# Reading a Binder Interface, One Substitution at a Time

The target is dihydroorotate dehydrogenase catalytic domain-containing protein, possibly one domain of a longer chain.

Target sequence: MGGVTGDALRPIAVRCVYDLYKAVKIPIIGVGGISTGRHAVEMMMAGASAVGIGTGVYSRGIDVFGKVCEEIRLWMQENGFDSLRSMVGAAHD

Starting binder sequence: DELYVKILPDGTPVRITPAQAFAIYREFAARYENAALILPSADGDDPEYIPVAELTDEQLEGYIFAFVDDPDDPN

Modelled complex:
Amino acid sequence: MGGVTGDALRPIAVRCVYDLYKAVKIPIIGVGGISTGRHAVEMMMAGASAVGIGTGVYSRGIDVFGKVCEEIRLWMQENGFDSLRSMVGAAHD
Amino acid sequence: DELYVKILPDGTPVRITPAQAFAIYREFAARYENAALILPSADGDDPEYIPVAELTDEQLEGYIFAFVDDPDDPN
Repeated sequence: MGGVTGDALRPIAVRCVYDLYKAVKIPIIGVGGISTGRHAVEMMMAGASAVGIGTGVYSRGIDVFGKVCEEIRLWMQENGFDSLRSMVGAAHD
Repeated sequence: DELYVKILPDGTPVRITPAQAFAIYREFAARYENAALILPSADGDDPEYIPVAELTDEQLEGYIFAFVDDPDDPN
């Protein structure tokens, strides 16, 4: 729980992914309100193996996908993760 | 059989059938023509993305959606 607990429950989707990760063995796709790398990181640390971006295209344009990927990479560097896959579910550590 | 779940606006999880889950996913893909998934690269190290329109139901088999039903959000 440690890495993401500083901000209590975020979007309802993040909480749902967190609870589902404990209950299922298959990969989770997290969808809902994602437009930044921080949103994606929170979802992945809760347990999502992949995240979907739809409405973020309207707010940040079609470059949002590349921007989010870069934002995730920068967040990983700042927080000591060298592998995205190792971040998946890290909130449960 | 796989667990599929829809999240109501109040946060309550409700079990749904695989057919219902795939219909939700396909409506999302149809509504957001340019939507994409962000996922780990093949070696797992870096984020990459793939347009949702390039995914098949077969590629999604085995995933579980966490989806928030927000009446104020068209998604």

Structures and outcomes alike are computed here: each result is a predicted change in binding, not a measured one.

## Strand 4 and the middle of strand 3

Problem: The first step makes two substitutions in the starting design, R31K and P47Q. Binder Arg31, in helix 1, only comes near target Tyr58. Binder Pro47, in strand 4, rests against target Cys69, Ile72 and Leu84. What's the effect of the pair on predicted binding?

Solution: Negative, and by a large margin, so the starting design remains the best design so far. The model settles on no reliable placement for the new complex, so there are no new contacts to read. One plausible reason is that glutamine puts a polar side chain where proline met a largely nonpolar patch, though the pair can't be separated.

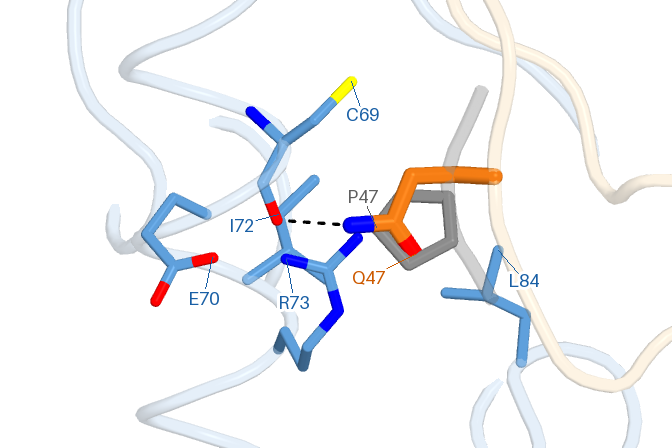
Close-up of P47Q, with the old side chain in gray, the new one in orange and target residues Cys69, Glu70, Ile72, Arg73 and Leu84 in blue. Here and below, any dashes link polar atoms that lie close in one sampled model; the text follows the consensus of the predictions, so the two can differ.

Problem: The next step joins I38M to N75P. Binder Ile38, in strand 3, packs against target Val51, Ile53, Phe65 and Cys69, and its backbone hydrogen-bonds with that of Val51. Binder Asn75, the last residue, has no lasting contact with the target. If you were working through a panel of designs, would you expect this pair to make the binder stick better?

Solution: No, the pair is predicted to make binding worse, and the starting design is kept. Again the modelled pose is too uncertain to interpret. Methionine is nonpolar like isoleucine but longer and more flexible, so it may fill this crowded spot less well; the change at the chain end could also contribute.

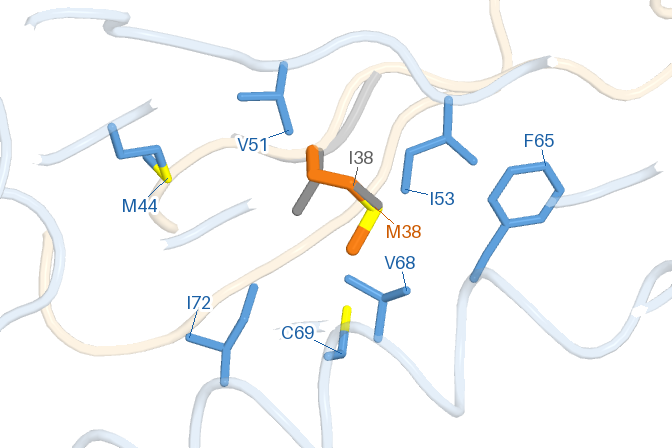
Close-up of I38M, with target residues Met44, Val51, Ile53, Phe65, Val68, Cys69 and Ile72.

## Strand 5 and the loops beside it

Problem: Now take A35M with A66V. Binder Ala35, in a loop, lies close to target Ile53, Gly54 and Phe65 without really engaging them. Binder Ala66, in strand 5, pairs through its backbone with target Ile29 and Val31, while its small side chain adds little. Does this double substitution impair predicted binding?

Solution: No, it is predicted to improve binding, and the double variant becomes the best design so far. Met35 now packs on target Gly52 and Gly54. Val66 keeps both backbone pairings and reaches target Ala13 and Val17. Binder Ile7 also gains Ala13, while Val5 loses Leu20 and Phe28 loses Gly54. The likely reason is added nonpolar surface, but the two substitutions arrive together, so neither can claim the gain.

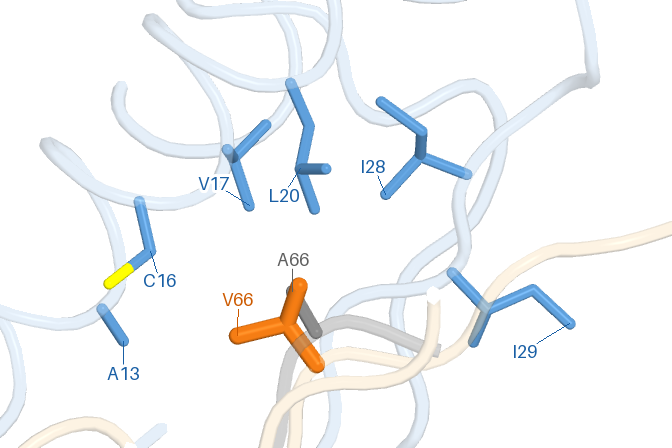
Close-up of A66V, with target residues Ala13, Cys16, Val17, Leu20, Ile28 and Ile29.

Problem: With Met35 and Val66 in place, consider G62R. Binder Gly62, in helix 2, sits at the fringe of the interface, near target Ile26 and Pro27. What is the expected affinity change?

Solution: A decrease, so Gly62 stays. In the model Arg62 hovers near the same two residues and gains nothing firm. Elsewhere, binder Val68 picks up target Ala13 and Phe28 loses Val31. These small shifts don't clearly explain the result; a bulky positive charge beside nonpolar neighbours may simply be unwelcome.

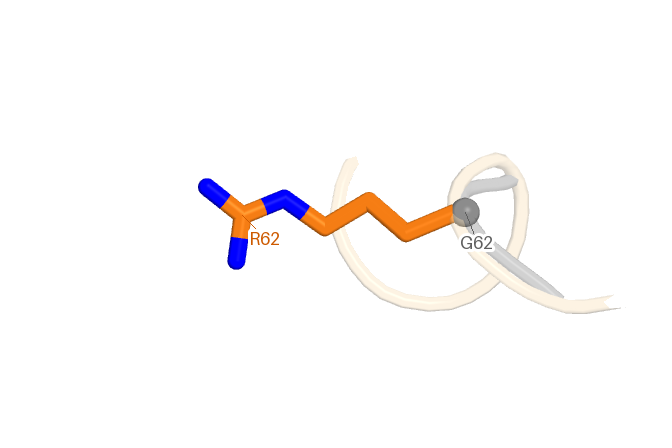
Close-up of G62R, where no target residue is close enough to be drawn.

## Strand 3 and its far end

Problem: This step is P40L alone. Binder Pro40, in strand 3, packs against target Leu84 and Arg85. Does the substitution confer improved recognition of the target?

Solution: No, recognition is predicted to worsen, and Pro40 is retained. Leu40 holds Leu84 and Arg85 and even adds target Ser49, and binder Tyr49 gains Gly66. But other contacts go: Ile7 leaves Ala13, Leu39 leaves Ala50, and the backbone of Ser41 no longer hydrogen-bonds to Arg85. Perhaps the larger, more flexible leucine costs more around it than it earns.

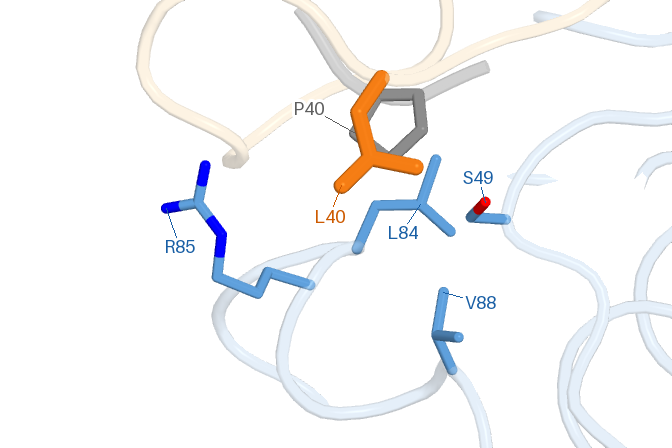
Close-up of P40L, with target residues Ser49, Leu84, Arg85 and Val88.

Problem: A36V and D72L come together. Binder Ala36, in strand 3, pairs by backbone with target Ile53 and packs on Phe65. Binder Asp72, in a loop near the chain's end, hydrogen-bonds to target Thr5. Does the pair favour predicted binding or disfavour it?

Solution: It disfavours it, so Ala36 and Asp72 both remain. Val36 makes the same contacts as alanine did. Leu72 packs on target Gly3 instead, and the bond to Thr5 is gone. A leucine side chain cannot hydrogen-bond, which is a likely part of the loss, but the pair leaves the blame open. Among other shifts, Ile38 loses Phe65 and the backbone of Pro47 loses its hydrogen bond to Arg73.

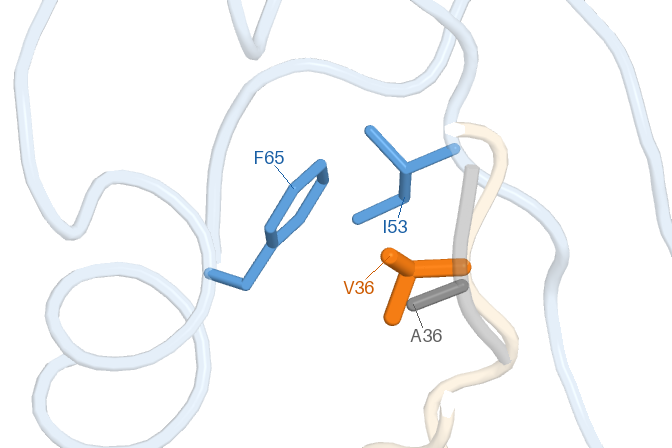
Close-up of A36V, with target residues Ile53 and Phe65.

## Strands 5, 4 and 3 revisited

Problem: Position 66 returns, as V66Q with D46Q. Binder Val66 packs on target Ala13 and Val17 and pairs by backbone with Ile29 and Val31. Binder Asp46, in a loop, lies near target Arg73 and Leu84. What's the effect on predicted binding?

Solution: Negative, and Val66 and Asp46 stay. This is instructive, because Gln66 keeps every listed contact, adds target Cys16, and gains a side-chain hydrogen bond to the backbone of Val31. Gln46 merely sits near Arg73, Asp82 and Leu84. Meanwhile Ile7 loses Ala13, Leu39 loses Ala50 and Pro40 loses Arg85. A polar group among nonpolar residues may cost more than one new hydrogen bond repays, though D46Q could share the responsibility.

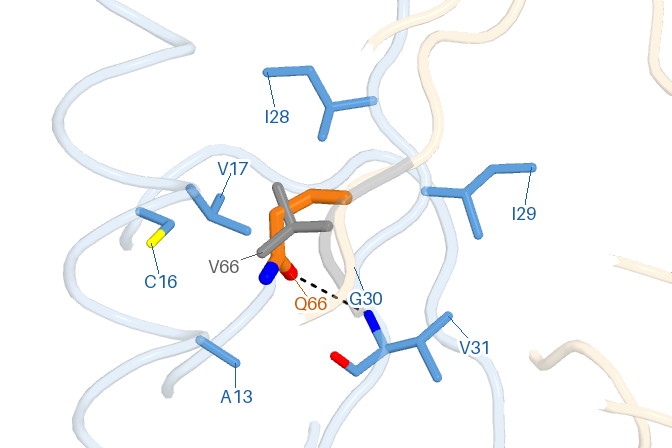
Close-up of V66Q, with target residues Ala13, Cys16, Val17, Ile28, Ile29, Gly30 and Val31.

Problem: Two familiar positions now change at once, I38M and P47D. Binder Ile38 still packs on target Val51, Ile53, Phe65 and Cys69. Binder Pro47 touches Cys69, Ile72, Arg73 and Leu84, and its backbone hydrogen-bonds to Arg73. Would you expect this version to stick better?

Solution: No, binding is predicted to become far worse, and neither substitution is carried forward. No dependable pose emerges, so the new contacts are unknown. A negative charge facing the nonpolar Ile72 and Leu84 is a reasonable suspect, even with Arg73 nearby, but I38M changes the same region and can't be excluded.

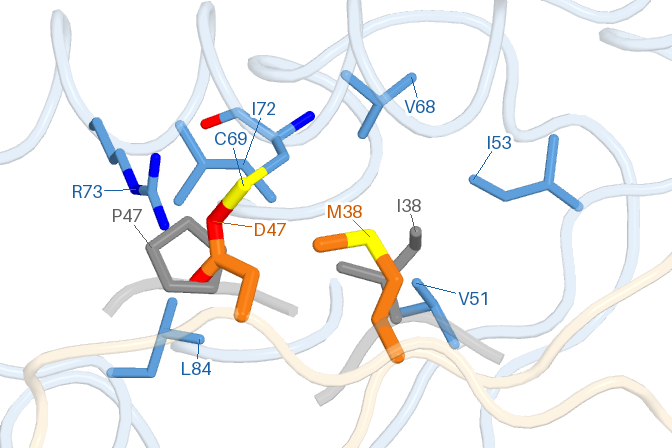
Close-up of I38M and P47D, with target residues Val51, Ile53, Val68, Cys69, Ile72, Arg73 and Leu84.

## Strand 1 against the target's helix

Problem: The substitutions here are I7Y and R31M. Binder Ile7, in strand 1, nestles against target Ile12, Ala13 and Cys16. Binder Arg31 is only near Tyr58. Does the pair impair predicted binding?

Solution: Yes, binding is predicted to be impaired, so Ile7 and Arg31 stay. Tyr7 retains only Cys16, and Met31 finds no lasting partner. Strand 5 is disturbed too: Val66 trades Ala13 for Ile28, and Val68 loses its backbone pairing with Val31. Tyrosine may be too bulky for the space isoleucine filled, although R31M is also in play.

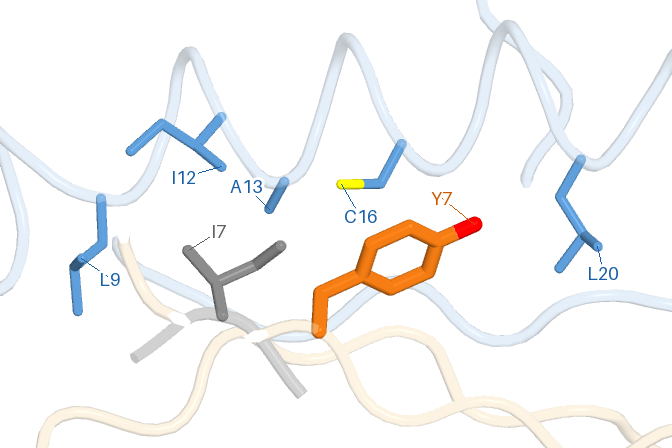
Close-up of I7Y, with target residues Leu9, Ile12, Ala13, Cys16 and Leu20.

## Strand 5, from end to end

Problem: Next is I64A alone. Binder Ile64, in strand 5, packs on target Val24 and Ile26, and its backbone pairs with Pro27 and Ile29. What is the expected affinity change?

Solution: An increase, and Ala64 joins the best design so far. It keeps the backbone pairing and packs on target Ile26 and Ile28. Binder Leu3 now packs on Val24 and Ile26. The smaller side chain probably makes room for Leu3 to cover that nonpolar patch.

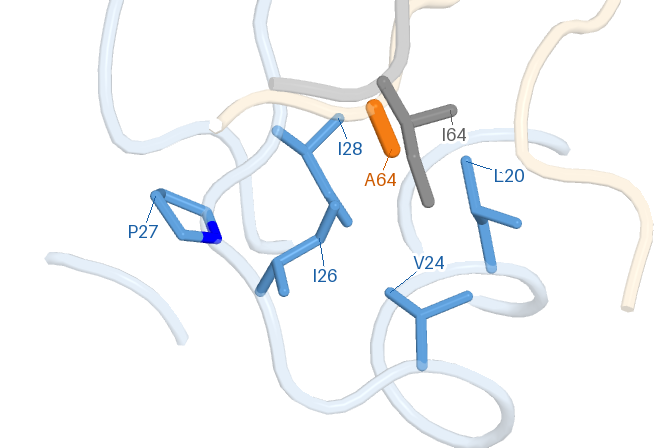
Close-up of I64A, with target residues Leu20, Val24, Ile26, Pro27 and Ile28.

Problem: Further along the same strand, the step is F67Q. Binder Phe67 packs on target Val31. Does the substitution confer improved recognition?

Solution: No, recognition is predicted to worsen greatly, and Phe67 stays. Gln67 still packs on Val31, and the gains elsewhere, such as Tyr49 on Cys69, don't rescue it. The contact list alone therefore misses something; the likely difference is that a polar side chain replaces a large aromatic one against a nonpolar valine.

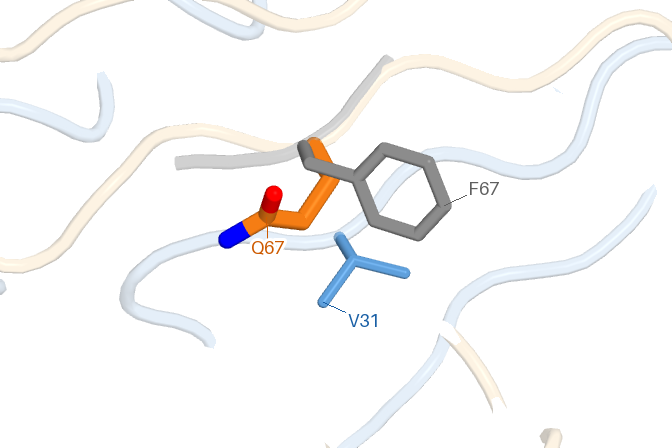
Close-up of F67Q, with target residue Val31.

## The tail and the outer edge

Problem: P74V changes a loop residue just before the chain's end. Binder Pro74 only approaches target Thr55. Does the substitution favour predicted binding or disfavour it?

Solution: It disfavours it, and Pro74 is kept. Val74 comes near Thr55 and Tyr58 without firm contact. Binder Met35 loses Gly54 and Asp70 loses Thr5, while Val5 gains Cys16 and Tyr63 gains Ile28. Proline is the more rigid residue, so a looser tail is one possible explanation.

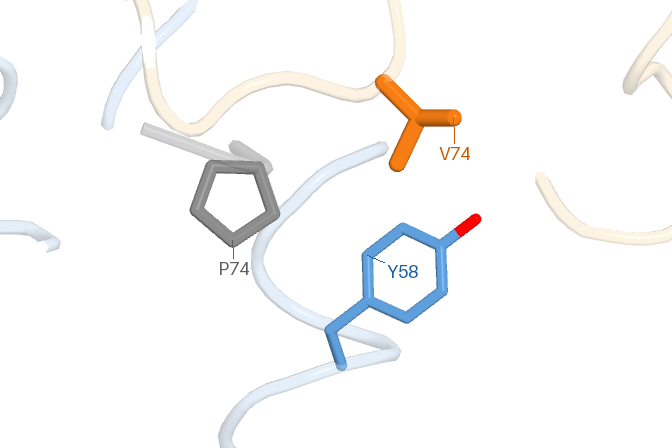
Close-up of P74V, with the old binder laid onto the new pose and target residue Tyr58.

Problem: R15F falls in strand 2, where binder Arg15 has no lasting contact with the target. What's the effect on predicted binding?

Solution: Negative, so Arg15 remains. Phe15 makes no steady contact either. The one listed shift is that binder Asp70 no longer packs on target Thr5, which is too little to explain the result.

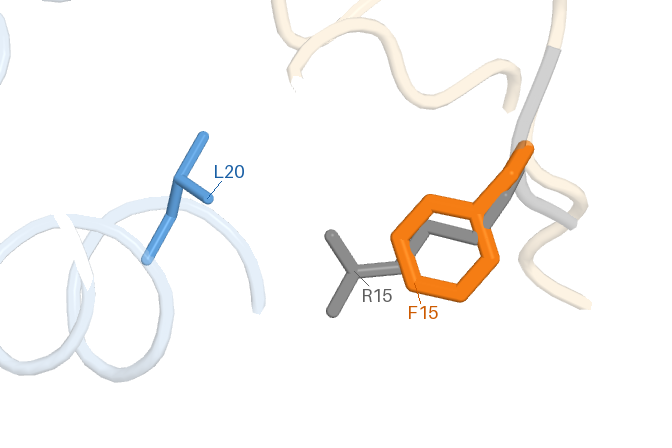
Close-up of R15F, with target residue Leu20.

Problem: Position 74 comes up again, this time as P74I, with binder Pro74 still only near target Thr55. Would you expect isoleucine to make the binder stick better?

Solution: No, it is predicted to make binding worse, and proline holds its place. Ile74 has no steady target contact. As with valine, the loss of proline's rigidity may matter, but the contacts don't prove it.

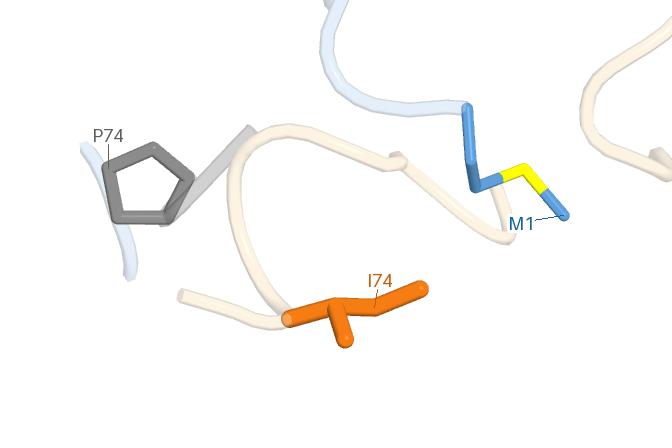
Close-up of P74I, with the old binder laid onto the new pose and target residue Met1.

Problem: D70Y alters a loop residue with real work to do. Binder Asp70 packs on target Thr5 and Leu9, and its side chain hydrogen-bonds to the backbone of Gly6. Does the substitution impair predicted binding?

Solution: Yes, binding is predicted to be impaired, and Asp70 stays. Tyr70 turns to target Thr55 and gives up all three earlier partners. Losing the small, charged side chain's hydrogen bond is the likely cost.

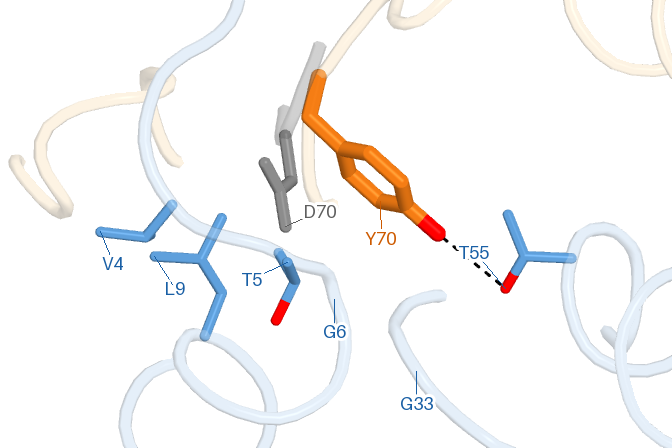
Close-up of D70Y, with target residues Val4, Thr5, Gly6, Leu9, Gly33 and Thr55.

## Strand 3 beside Phe65

Problem: The step here is A36N. Binder Ala36 pairs by backbone with target Ile53 and packs on Phe65. What is the expected affinity change?

Solution: An increase, and Asn36 is carried forward. It keeps the same contacts as alanine. Elsewhere, binder Asp72 gains a hydrogen bond to target Thr5, while Tyr32 loses Gly54 and Thr55 and Met35 loses Val31. The bond to Thr5 may help, but the contacts at position 36 itself don't explain the gain.

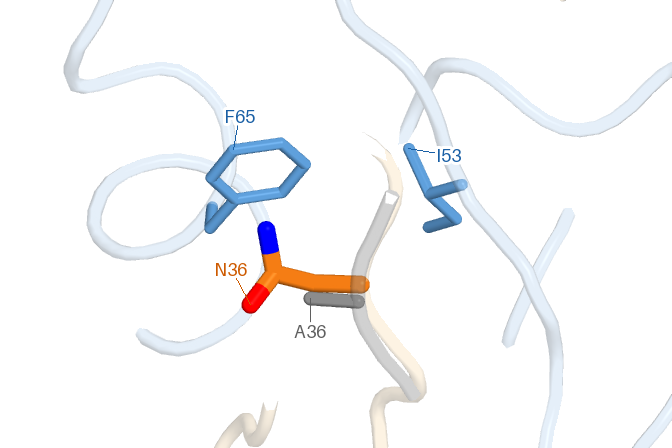
Close-up of A36N, with target residues Ile53 and Phe65.

The overall best design carries A35M, A66V, I64A and A36N, and it is predicted to bind far better than the starting design.

Final binder sequence: DELYVKILPDGTPVRITPAQAFAIYREFAARYENMNLILPSADGDDPEYIPVAELTDEQLEGYAFVFVDDPDDPN

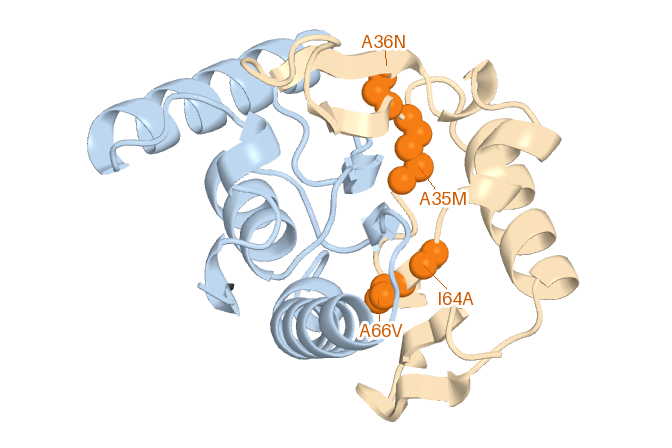
The whole final complex, with the target in pale blue, the binder in pale orange, and the side chains that differ from the start shown as orange spheres.

## What this target wants from a binder

The predictions favor a nonpolar core built on strands 1, 3, 4 and 5. In strand 5, they favor alanine at 64, where it leaves room for Leu3, and phenylalanine at 67 against target Val31. Valine at 66 suits target Ala13 and Val17, though it was only tested alongside other changes. The same doubt applies to keeping Ile7, Ile38 and Pro47, and to Met35.

Around this core, a few polar groups seem to earn their place. Asp70 is favored near target Thr5 and Gly6, and Asp72 probably helps at Thr5. Asn36 is favored beside Phe65, for reasons the contacts leave unclear.

What to avoid, on these predictions, is a polar side chain in place of Phe67 and, less certainly, at 47 or 66. Pro40 and Pro74 are best left alone, as are Gly62 and Arg15 at the edges. Finally, an extra contact is no guarantee: Leu40 and Gln66 each gained one in designs predicted to bind worse.